Fitting a nanobody to antibiotic biosynthesis monooxygenase

A methionine sits on a helix of antibiotic biosynthesis monooxygenase, offering a flexible, oily side chain near a strand whose backbone is open to hydrogen bonding. The nanobody variants compared here cover both helix and strand. All structures and outcomes are computed, so any statement about binding reflects a prediction and not a measurement.

Target sequence: MVKKAIWVMLKAKPGKEAEVEAFLSQGGAMANEEPLTVNWYGVKIAPGMYGVFDTFADEEGRDAHLNGEIAKALMASAPDLFSNEIKIEKMEVLASK

Starting nanobody: QVQLVESGGGMVQPGGSLRLSCAASGFALRETWNSWVRRAPGKGPEWVSTIKPGGGGTSYADSVKGRFTISRDNAKNTLYLQMNSLKPEDTALYYCATLLERRGTITLHWGQGTQVTVSS

Structure prediction before any mutation:
């Protein structure tokens, strides 16, 4: 059962939409190699607007993800790809199916 | 007002050393995850090194292990990267990045960068 989550909104810089979508696809592939990351969703909200929603059994799994290769890739690539202030929201899962 | 300002870059011959600095204001570096990232000409960004909050440890990319050392001076609120045995492939724009957590929200911040050029 998942109990912890994170959400991050990502707004692509004009002209970087294809690169952001590729970045999210690679993030999904990398998430498959994270044993404590239960679900990982890269989503398109609207043209140029994206998000990532991920879930974990506990805080340990969430911390492992935040210390992982996806987080490093985000830190390295964010200045080139995104126009918004990057905010990673820690959440508790109140209900899931 | 969170601000990160890098300095200490320059030109150096192969085998030389440089120490980069990242001065932070608006928050305490000791409470955050602090990283160095670099961008070489014609290449994508590469994570270099991270120091964890509160003495939780350091980590390095394989390409710089044994040559680079990340450190933090909490009294000066400054992050450092000591770069030894520099190679032409270390030529890049180096910038610091930090993850700042407040009330369950983590924000990502970075500076403008400082140029390091290694050439004979």
């Amino acid at each position: 059962m998942v109990k912890k989550a994170i959400w991050v909104m990502l707004k692509a810089k004009p002209g970087k939409e294809a690169e952001v979508e590729a970045f999210l696809s690679q993030g999904g592939a990398m998430a498959n190699e994270e044993p404590l990351t239960v679900n990982w969703y890269g989503v398109k909200i609207a043209p140029g607007m994206y998000g990532v929603f991920d879930t974990f059994a506990d805080e340990e799994g969430r911390d492992a993800h935040l210390n992982g290769e996806i987080a490093k890739a985000l830190m390295a690539s964010a200045p080139d790809l995104f126009s918004n202030e990057i905010k990673i929201e820690k959440m508790e899962v109140l209900a899931s199916k | 007002q969170v601000q990160l300002v890098e300095s200490g870059g320059g030109m150096v011959q192969p085998g030389g050393s440089l120490r980069l600095s990242c001065a932070a204001s608006g928050f305490a570096l000791r409470e955050t995850w602090n990283s160095w990232v670099r961008r070489a000409p014609g290449k994508g960004p590469e994570w270099v090194s991270t120091i964890k909050p509160g003495g939780g440890g350091t980590s390095y990319a394989d390409s710089v292990k044994g040559r680079f050392t990340i450190s933090r001076d909490n009294a000066k609120n400054t992050l450092y990267l000591q770069m030894n045995s520099l190679k032409p492939e270390d030529t890049a724009l180096y910038y610091c990045a930090t993850l700042l957590e407040r009330r369950g929200t983590i924000t990502l911040h970075w500076g403008q960068g400082t140029q390091v050029t290694v050439s004979s």

Numbering runs sequentially along each chain and follows no antibody scheme. At the start, the nanobody's framework rests against the target helix, while Gly104, Ile106 and Leu108 of its CDR3 loop form backbone hydrogen bonds with target Lys90, Ile88 and Ile86. Every mutation is in the nanobody, and each mutant is built from and compared with the working design, the best so far.

Ile106 to Val with Leu108 to Val ranks worse. Both valines keep their backbone bonds, but position 106 no longer reaches target Leu66, and 108 loses target Met75. Strand pairing alone seems not to make up for the shorter side chains.

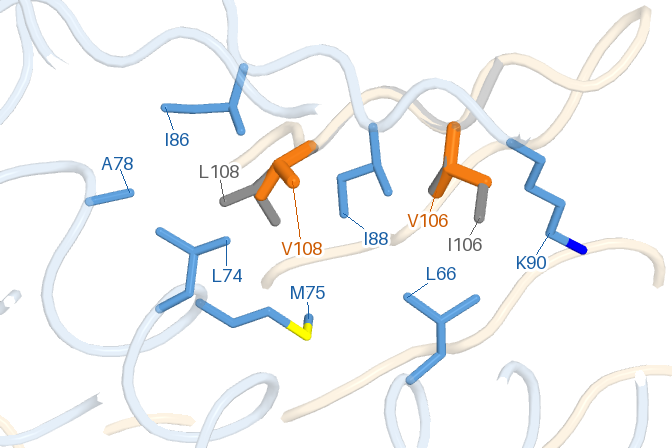
Ile106 to Val and Leu108 to Val, with old side chains gray, new ones orange and target residues, including Leu66, Met75, Ile86 and Ile88, blue. Here and below, any dashes link polar atoms that lie close in one sampled model; some don't hold up in repeat predictions, and the text doesn't count them.

Leu108 to His makes a far poorer predicted binder. The leucine lies against target Met75 and Ile86, and the mutant cannot be placed reliably on the target. A polar ring probably suits this greasy spot badly.

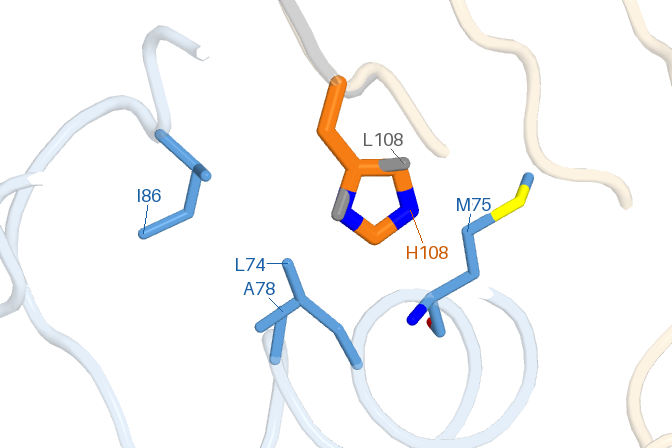
Leu108 to His beside target Leu74, Met75, Ala78 and Ile86.

With Ala97 to Leu and Ile106 to Asp, both in CDR3, predicted affinity is far lower. Ala97 only grazes target Met75, whereas Ile106 touches target Leu66 and Ile88. The mutant gives no trustworthy structure, so either added bulk at 97 or a charge among hydrophobic neighbours at 106 could be responsible.

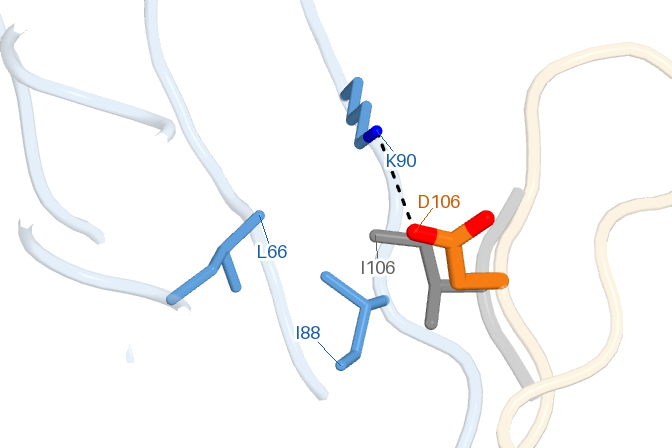
Ile106 to Asp near target Leu66, Ile88 and Lys90.

Ser35 to Lys in CDR1, paired with Thr105 to Met in CDR3, is predicted to be damaging. The lysine presses on target Met75, which serine hardly reaches. Met105 still lies against target Lys87 and Glu89 but lacks threonine's hydrogen bond to Glu89. That loss, or a charge beside the target's methionine, may explain the drop.

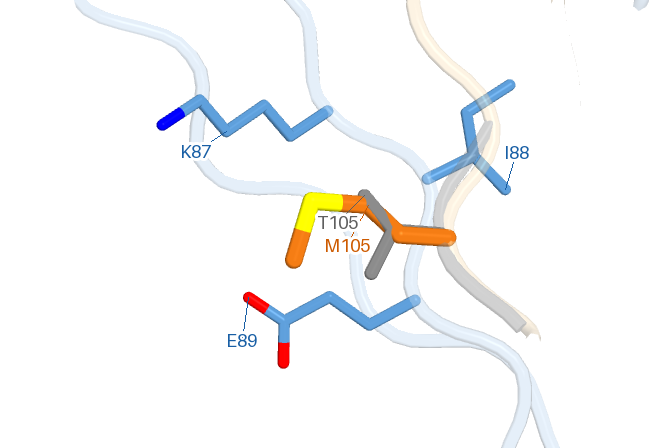
Thr105 to Met with target Lys87, Ile88 and Glu89.

Lys52 to Glu, in CDR2, ranks about the same. Either side chain merely brushes target Asn67, which may be why reversing the charge matters little. Nanobody Trp33 gains a hydrogen bond to Asn67, but the working design stays as it is.

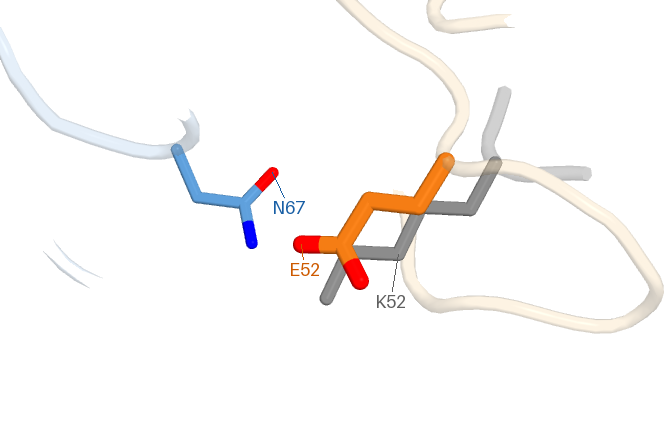
Lys52 to Glu next to target Asn67.

Glu101 to Asp and Gly104 to Asp are together predicted to be tolerated, without advantage. These CDR3 positions keep their links to target Lys90: the shorter acid at 101 still forms a salt bridge, and 104 still bonds through its backbone.

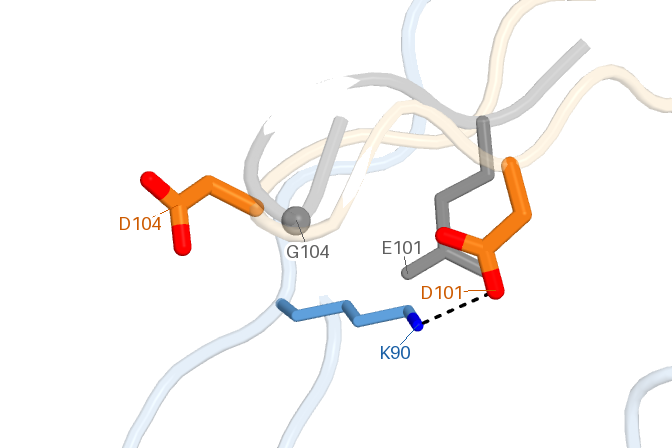
Glu101 to Asp and Gly104 to Asp around target Lys90.

Trp33 to Glu in CDR1 with Leu99 to Trp in CDR3 ranks better and becomes the working design. Position 33 largely lets go of target Asn67, while 99 extends its reach from target Met75 alone to Leu74 and Ile88 too. Nanobody Ser35, Val37 and Ala97 close in on Met75, though Ile106 loses its packing with target Leu66 and Ile88. Fuller cover of the methionine is a plausible benefit, but neither mutation can be credited alone.

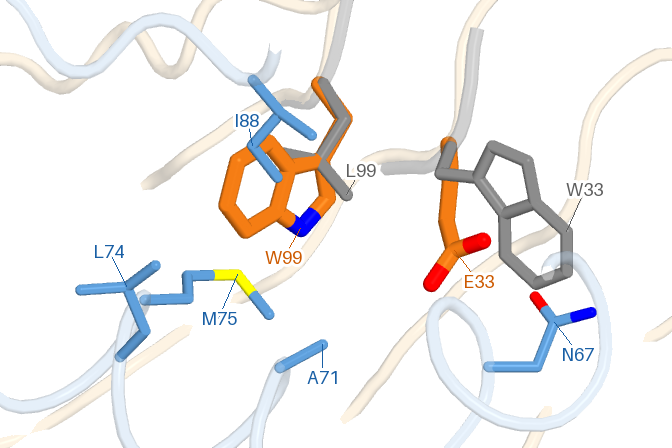
Trp33 to Glu and Leu99 to Trp with target Asn67, Leu74, Met75 and Ile88.

Predicted affinity falls sharply with Ile106 to Trp and Leu108 to Met. Both touch more of the target, with Trp106 adding Leu66 and Ile88, and Met108 adding Leu74 and Ala78. Yet target Lys90 loses its salt bridge to Glu101 and its backbone bond to Gly104, suggesting that the new side chains push that part of the loop out of place.

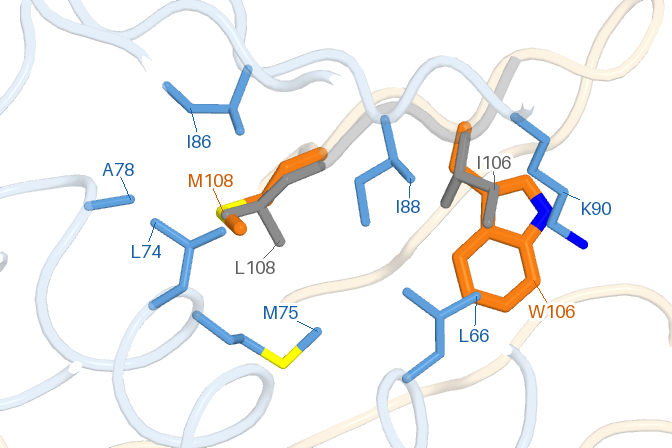
Ile106 to Trp and Leu108 to Met among target Leu66, Met75, Ile86, Ile88 and Lys90.

Thr32 to Ala, in CDR1, gives a better predicted binder and is carried forward. Neither residue makes lasting contact with the target, so the contacts do not explain the gain.

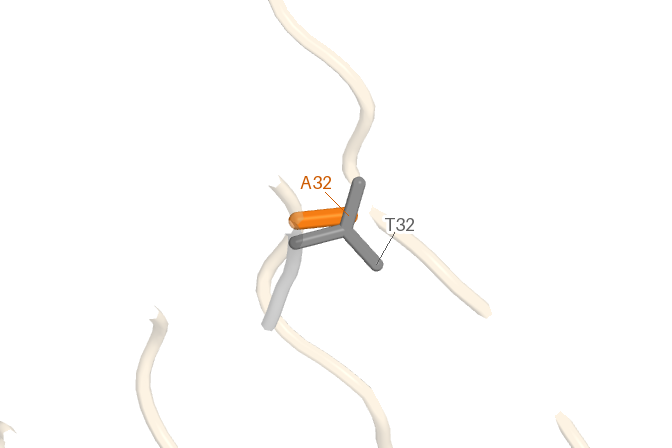
Thr32 to Ala, with no target residue near enough to draw.

Gly104 to Asn with Thr107 to Gln leaves predicted affinity essentially unchanged. The backbone bond from 104 to target Lys90 survives. Further along CDR3, Gln107 stays against target Lys87 and trades packing with target Glu85 for a hydrogen bond to it.

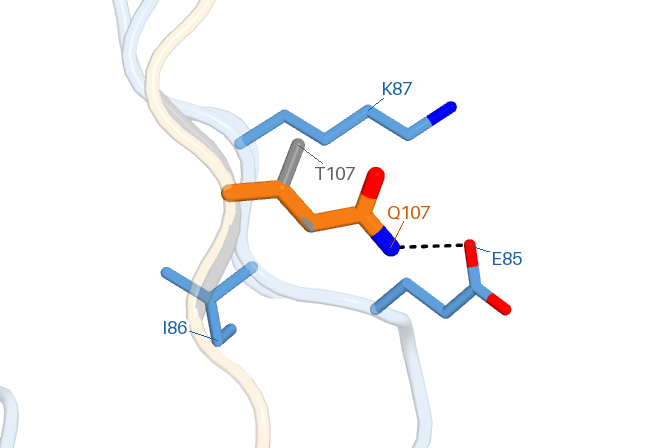
Thr107 to Gln alongside target Glu85, Ile86 and Lys87.

The mutant combining Trp99 to Glu and Leu108 to Phe ranks worse. In the working design Trp99 touches target Leu74, Met75, Ile86 and Ile88, and glutamate holds none of them. Phe108 reaches all four but loses the backbone bond to Ile86, so the ring may fill the space at the expense of strand pairing.

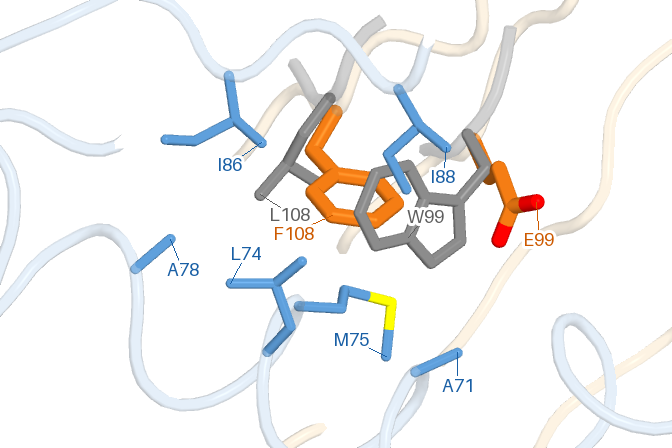
Trp99 to Glu and Leu108 to Phe facing target Leu74, Met75, Ile86 and Ile88.

Ala97 to Lys with Trp99 to Phe is predicted to be severely damaging. Where alanine simply rests on target Met75, lysine adds hydrogen bonds to the backbone of Met75 and Ala76. Phe99 retains only Met75 among tryptophan's partners, and framework Trp47 comes away from target Lys72 and Met75.

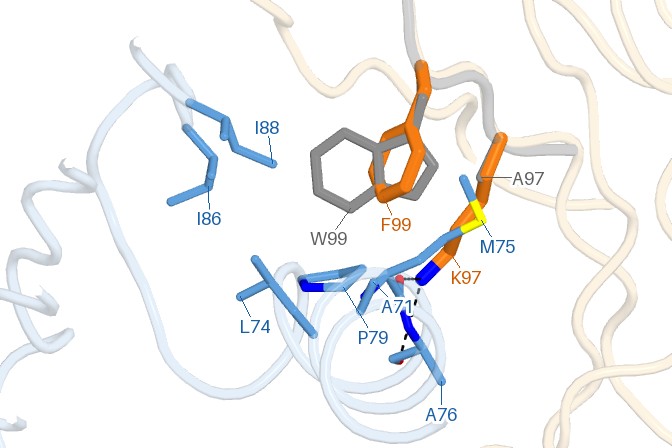
Ala97 to Lys and Trp99 to Phe near target Leu74, Met75, Ala76 and Pro79.

Ala97 to Lys alone also ranks far worse, so this mutation is enough for a large loss. Lysine again bonds to the backbone of target Met75, while Trp47 loses that residue and Trp99 loses target Leu74 and Ile86. A long, charged side chain probably disrupts the hydrophobic packing more than a hydrogen bond can repay.

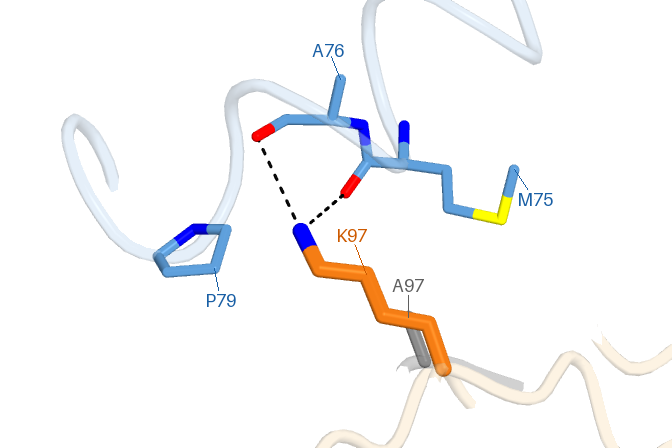
Ala97 to Lys beside target Met75, Ala76 and Pro79.

Thr107 to Asp makes no real difference to the ranking. Packing against target Glu85 and Lys87 gives way to a salt bridge with Lys87, perhaps an even trade because water competes for surface charges.

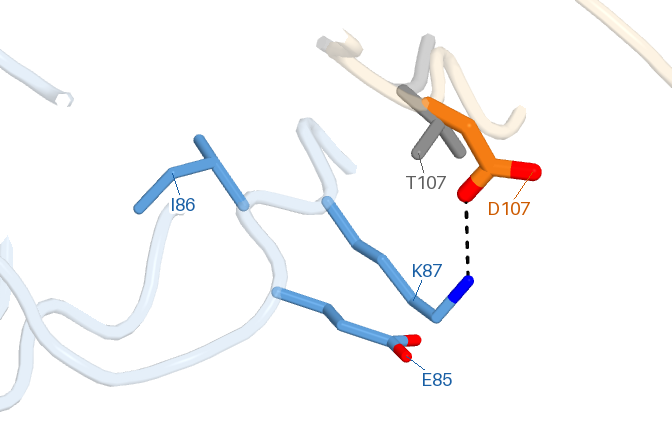
Thr107 to Asp with target Glu85, Ile86 and Lys87.

Ala97 to Pro is predicted to be tolerated, though it is not kept. Proline touches target Met75 as alanine does, consistent with a preference for compact, nonpolar residues here. Trp47 loses Met75 in this mutant too, so that loss alone is unlikely to explain lysine's penalty.

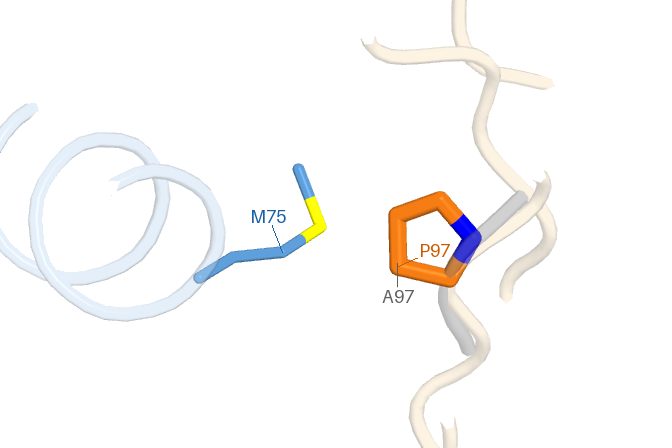
Ala97 to Pro against target Met75.

Lys52 to Asn and Glu101 to Tyr together lower predicted affinity. Lys52, which by now hydrogen bonds to target Asn67, and Glu101, paired with target Lys90, are both replaced by residues with no stable partner. Thr105 also loses its bond to target Glu89. Any of these missing polar links could contribute.

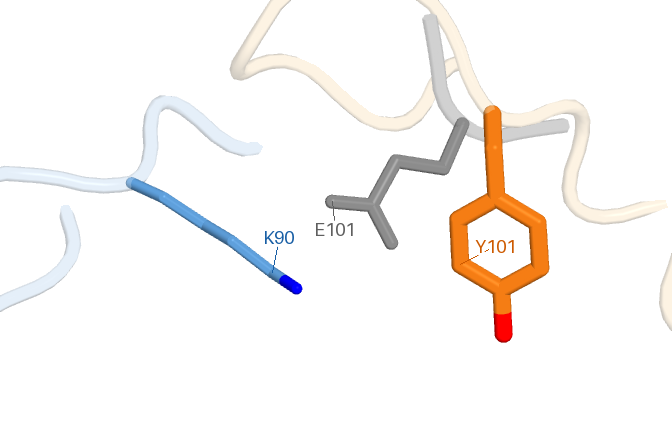
Glu101 to Tyr near target Lys90.

Trp99 to Asp with Thr107 to Val ranks about level with the working design. Asp99 gives up tryptophan's broad packing and only skims target Met75, while Val107 keeps target Glu85 but not Lys87. New contacts may compensate: Ile106 meets target Ile88, and framework Trp110 bonds to the Met75 backbone.

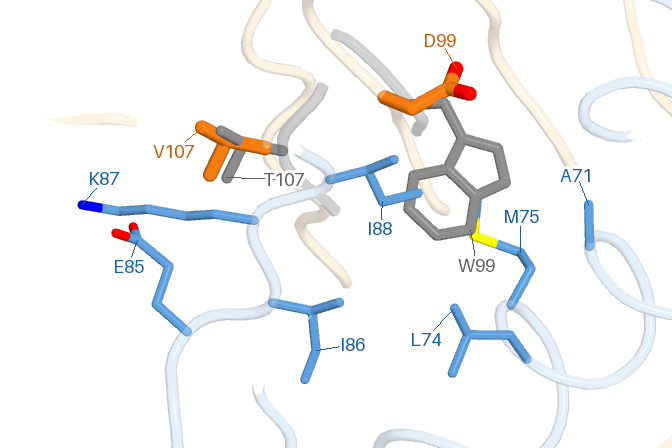
Trp99 to Asp and Thr107 to Val with target Leu74, Met75, Glu85 and Lys87.

Trp99 to Leu with Thr107 to Val is predicted to be advantageous, and both mutations are kept. Leucine, the starting residue, only lightly touches target Met75 and Ile88, and Val107 rests on target Glu85. Elsewhere Ile106, His109 and Trp110 gain contacts with target Ile88, Glu85 and Phe82, respectively. The previous mutant differs only at 99, so leucine outranks aspartate there, probably because the surroundings are hydrophobic.

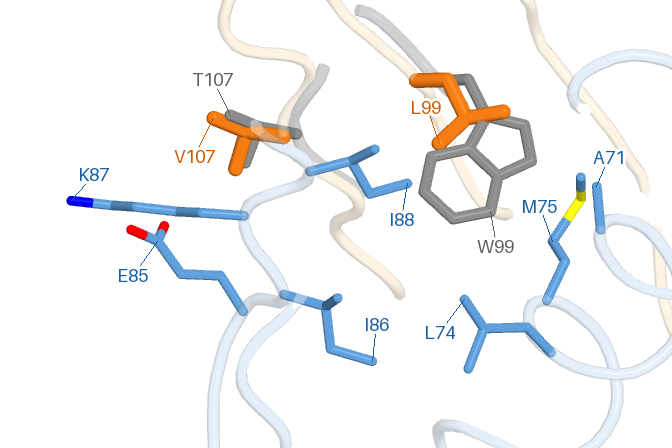
Trp99 to Leu and Thr107 to Val with target Met75, Glu85, Lys87 and Ile88.

This last mutant is the best overall. It ranks far better than the start, has a confidently modelled interface and carries three net mutations: Thr32 to Ala, Trp33 to Glu and Thr107 to Val.

Final nanobody: QVQLVESGGGMVQPGGSLRLSCAASGFALREAENSWVRRAPGKGPEWVSTIKPGGGGTSYADSVKGRFTISRDNAKNTLYLQMNSLKPEDTALYYCATLLERRGTIVLHWGQGTQVTVSS

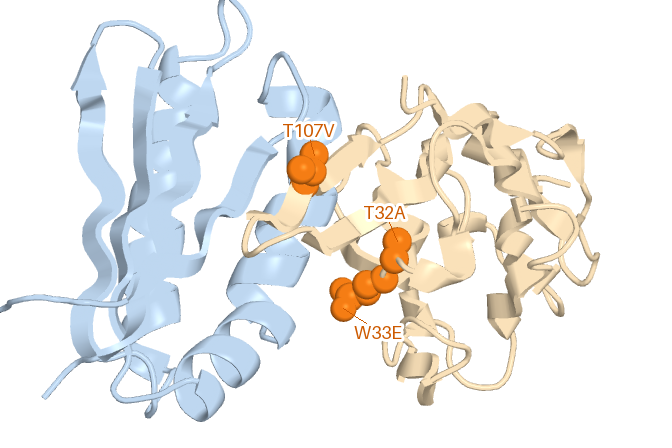
The final complex, with the target pale blue, the nanobody pale orange and side chains that differ from the start as orange spheres.

The predictions favor a binder that surrounds target Met75 with uncharged side chains: small ones at 35 and 97, valine at 37 and leucine at 108. Framework Pro45, Trp47, Tyr95 and Trp110 extend the cover along the helix, and Arg39 pairs with target Asp80. Along the target strand, they favor intact backbone bonds from 104, 106 and 108, with isoleucine at 106, threonine at 105 and an acid at 101 facing target Lys90. Positions 104 and 107 accept varied side chains, and both leucine and tryptophan serve at 99.

The clearest things to avoid are lysine at 97 and histidine at 108. Paired mutations also argue against shrinking or enlarging the side chains at 106 and 108, especially when extra packing comes at the cost of a backbone bond to the strand.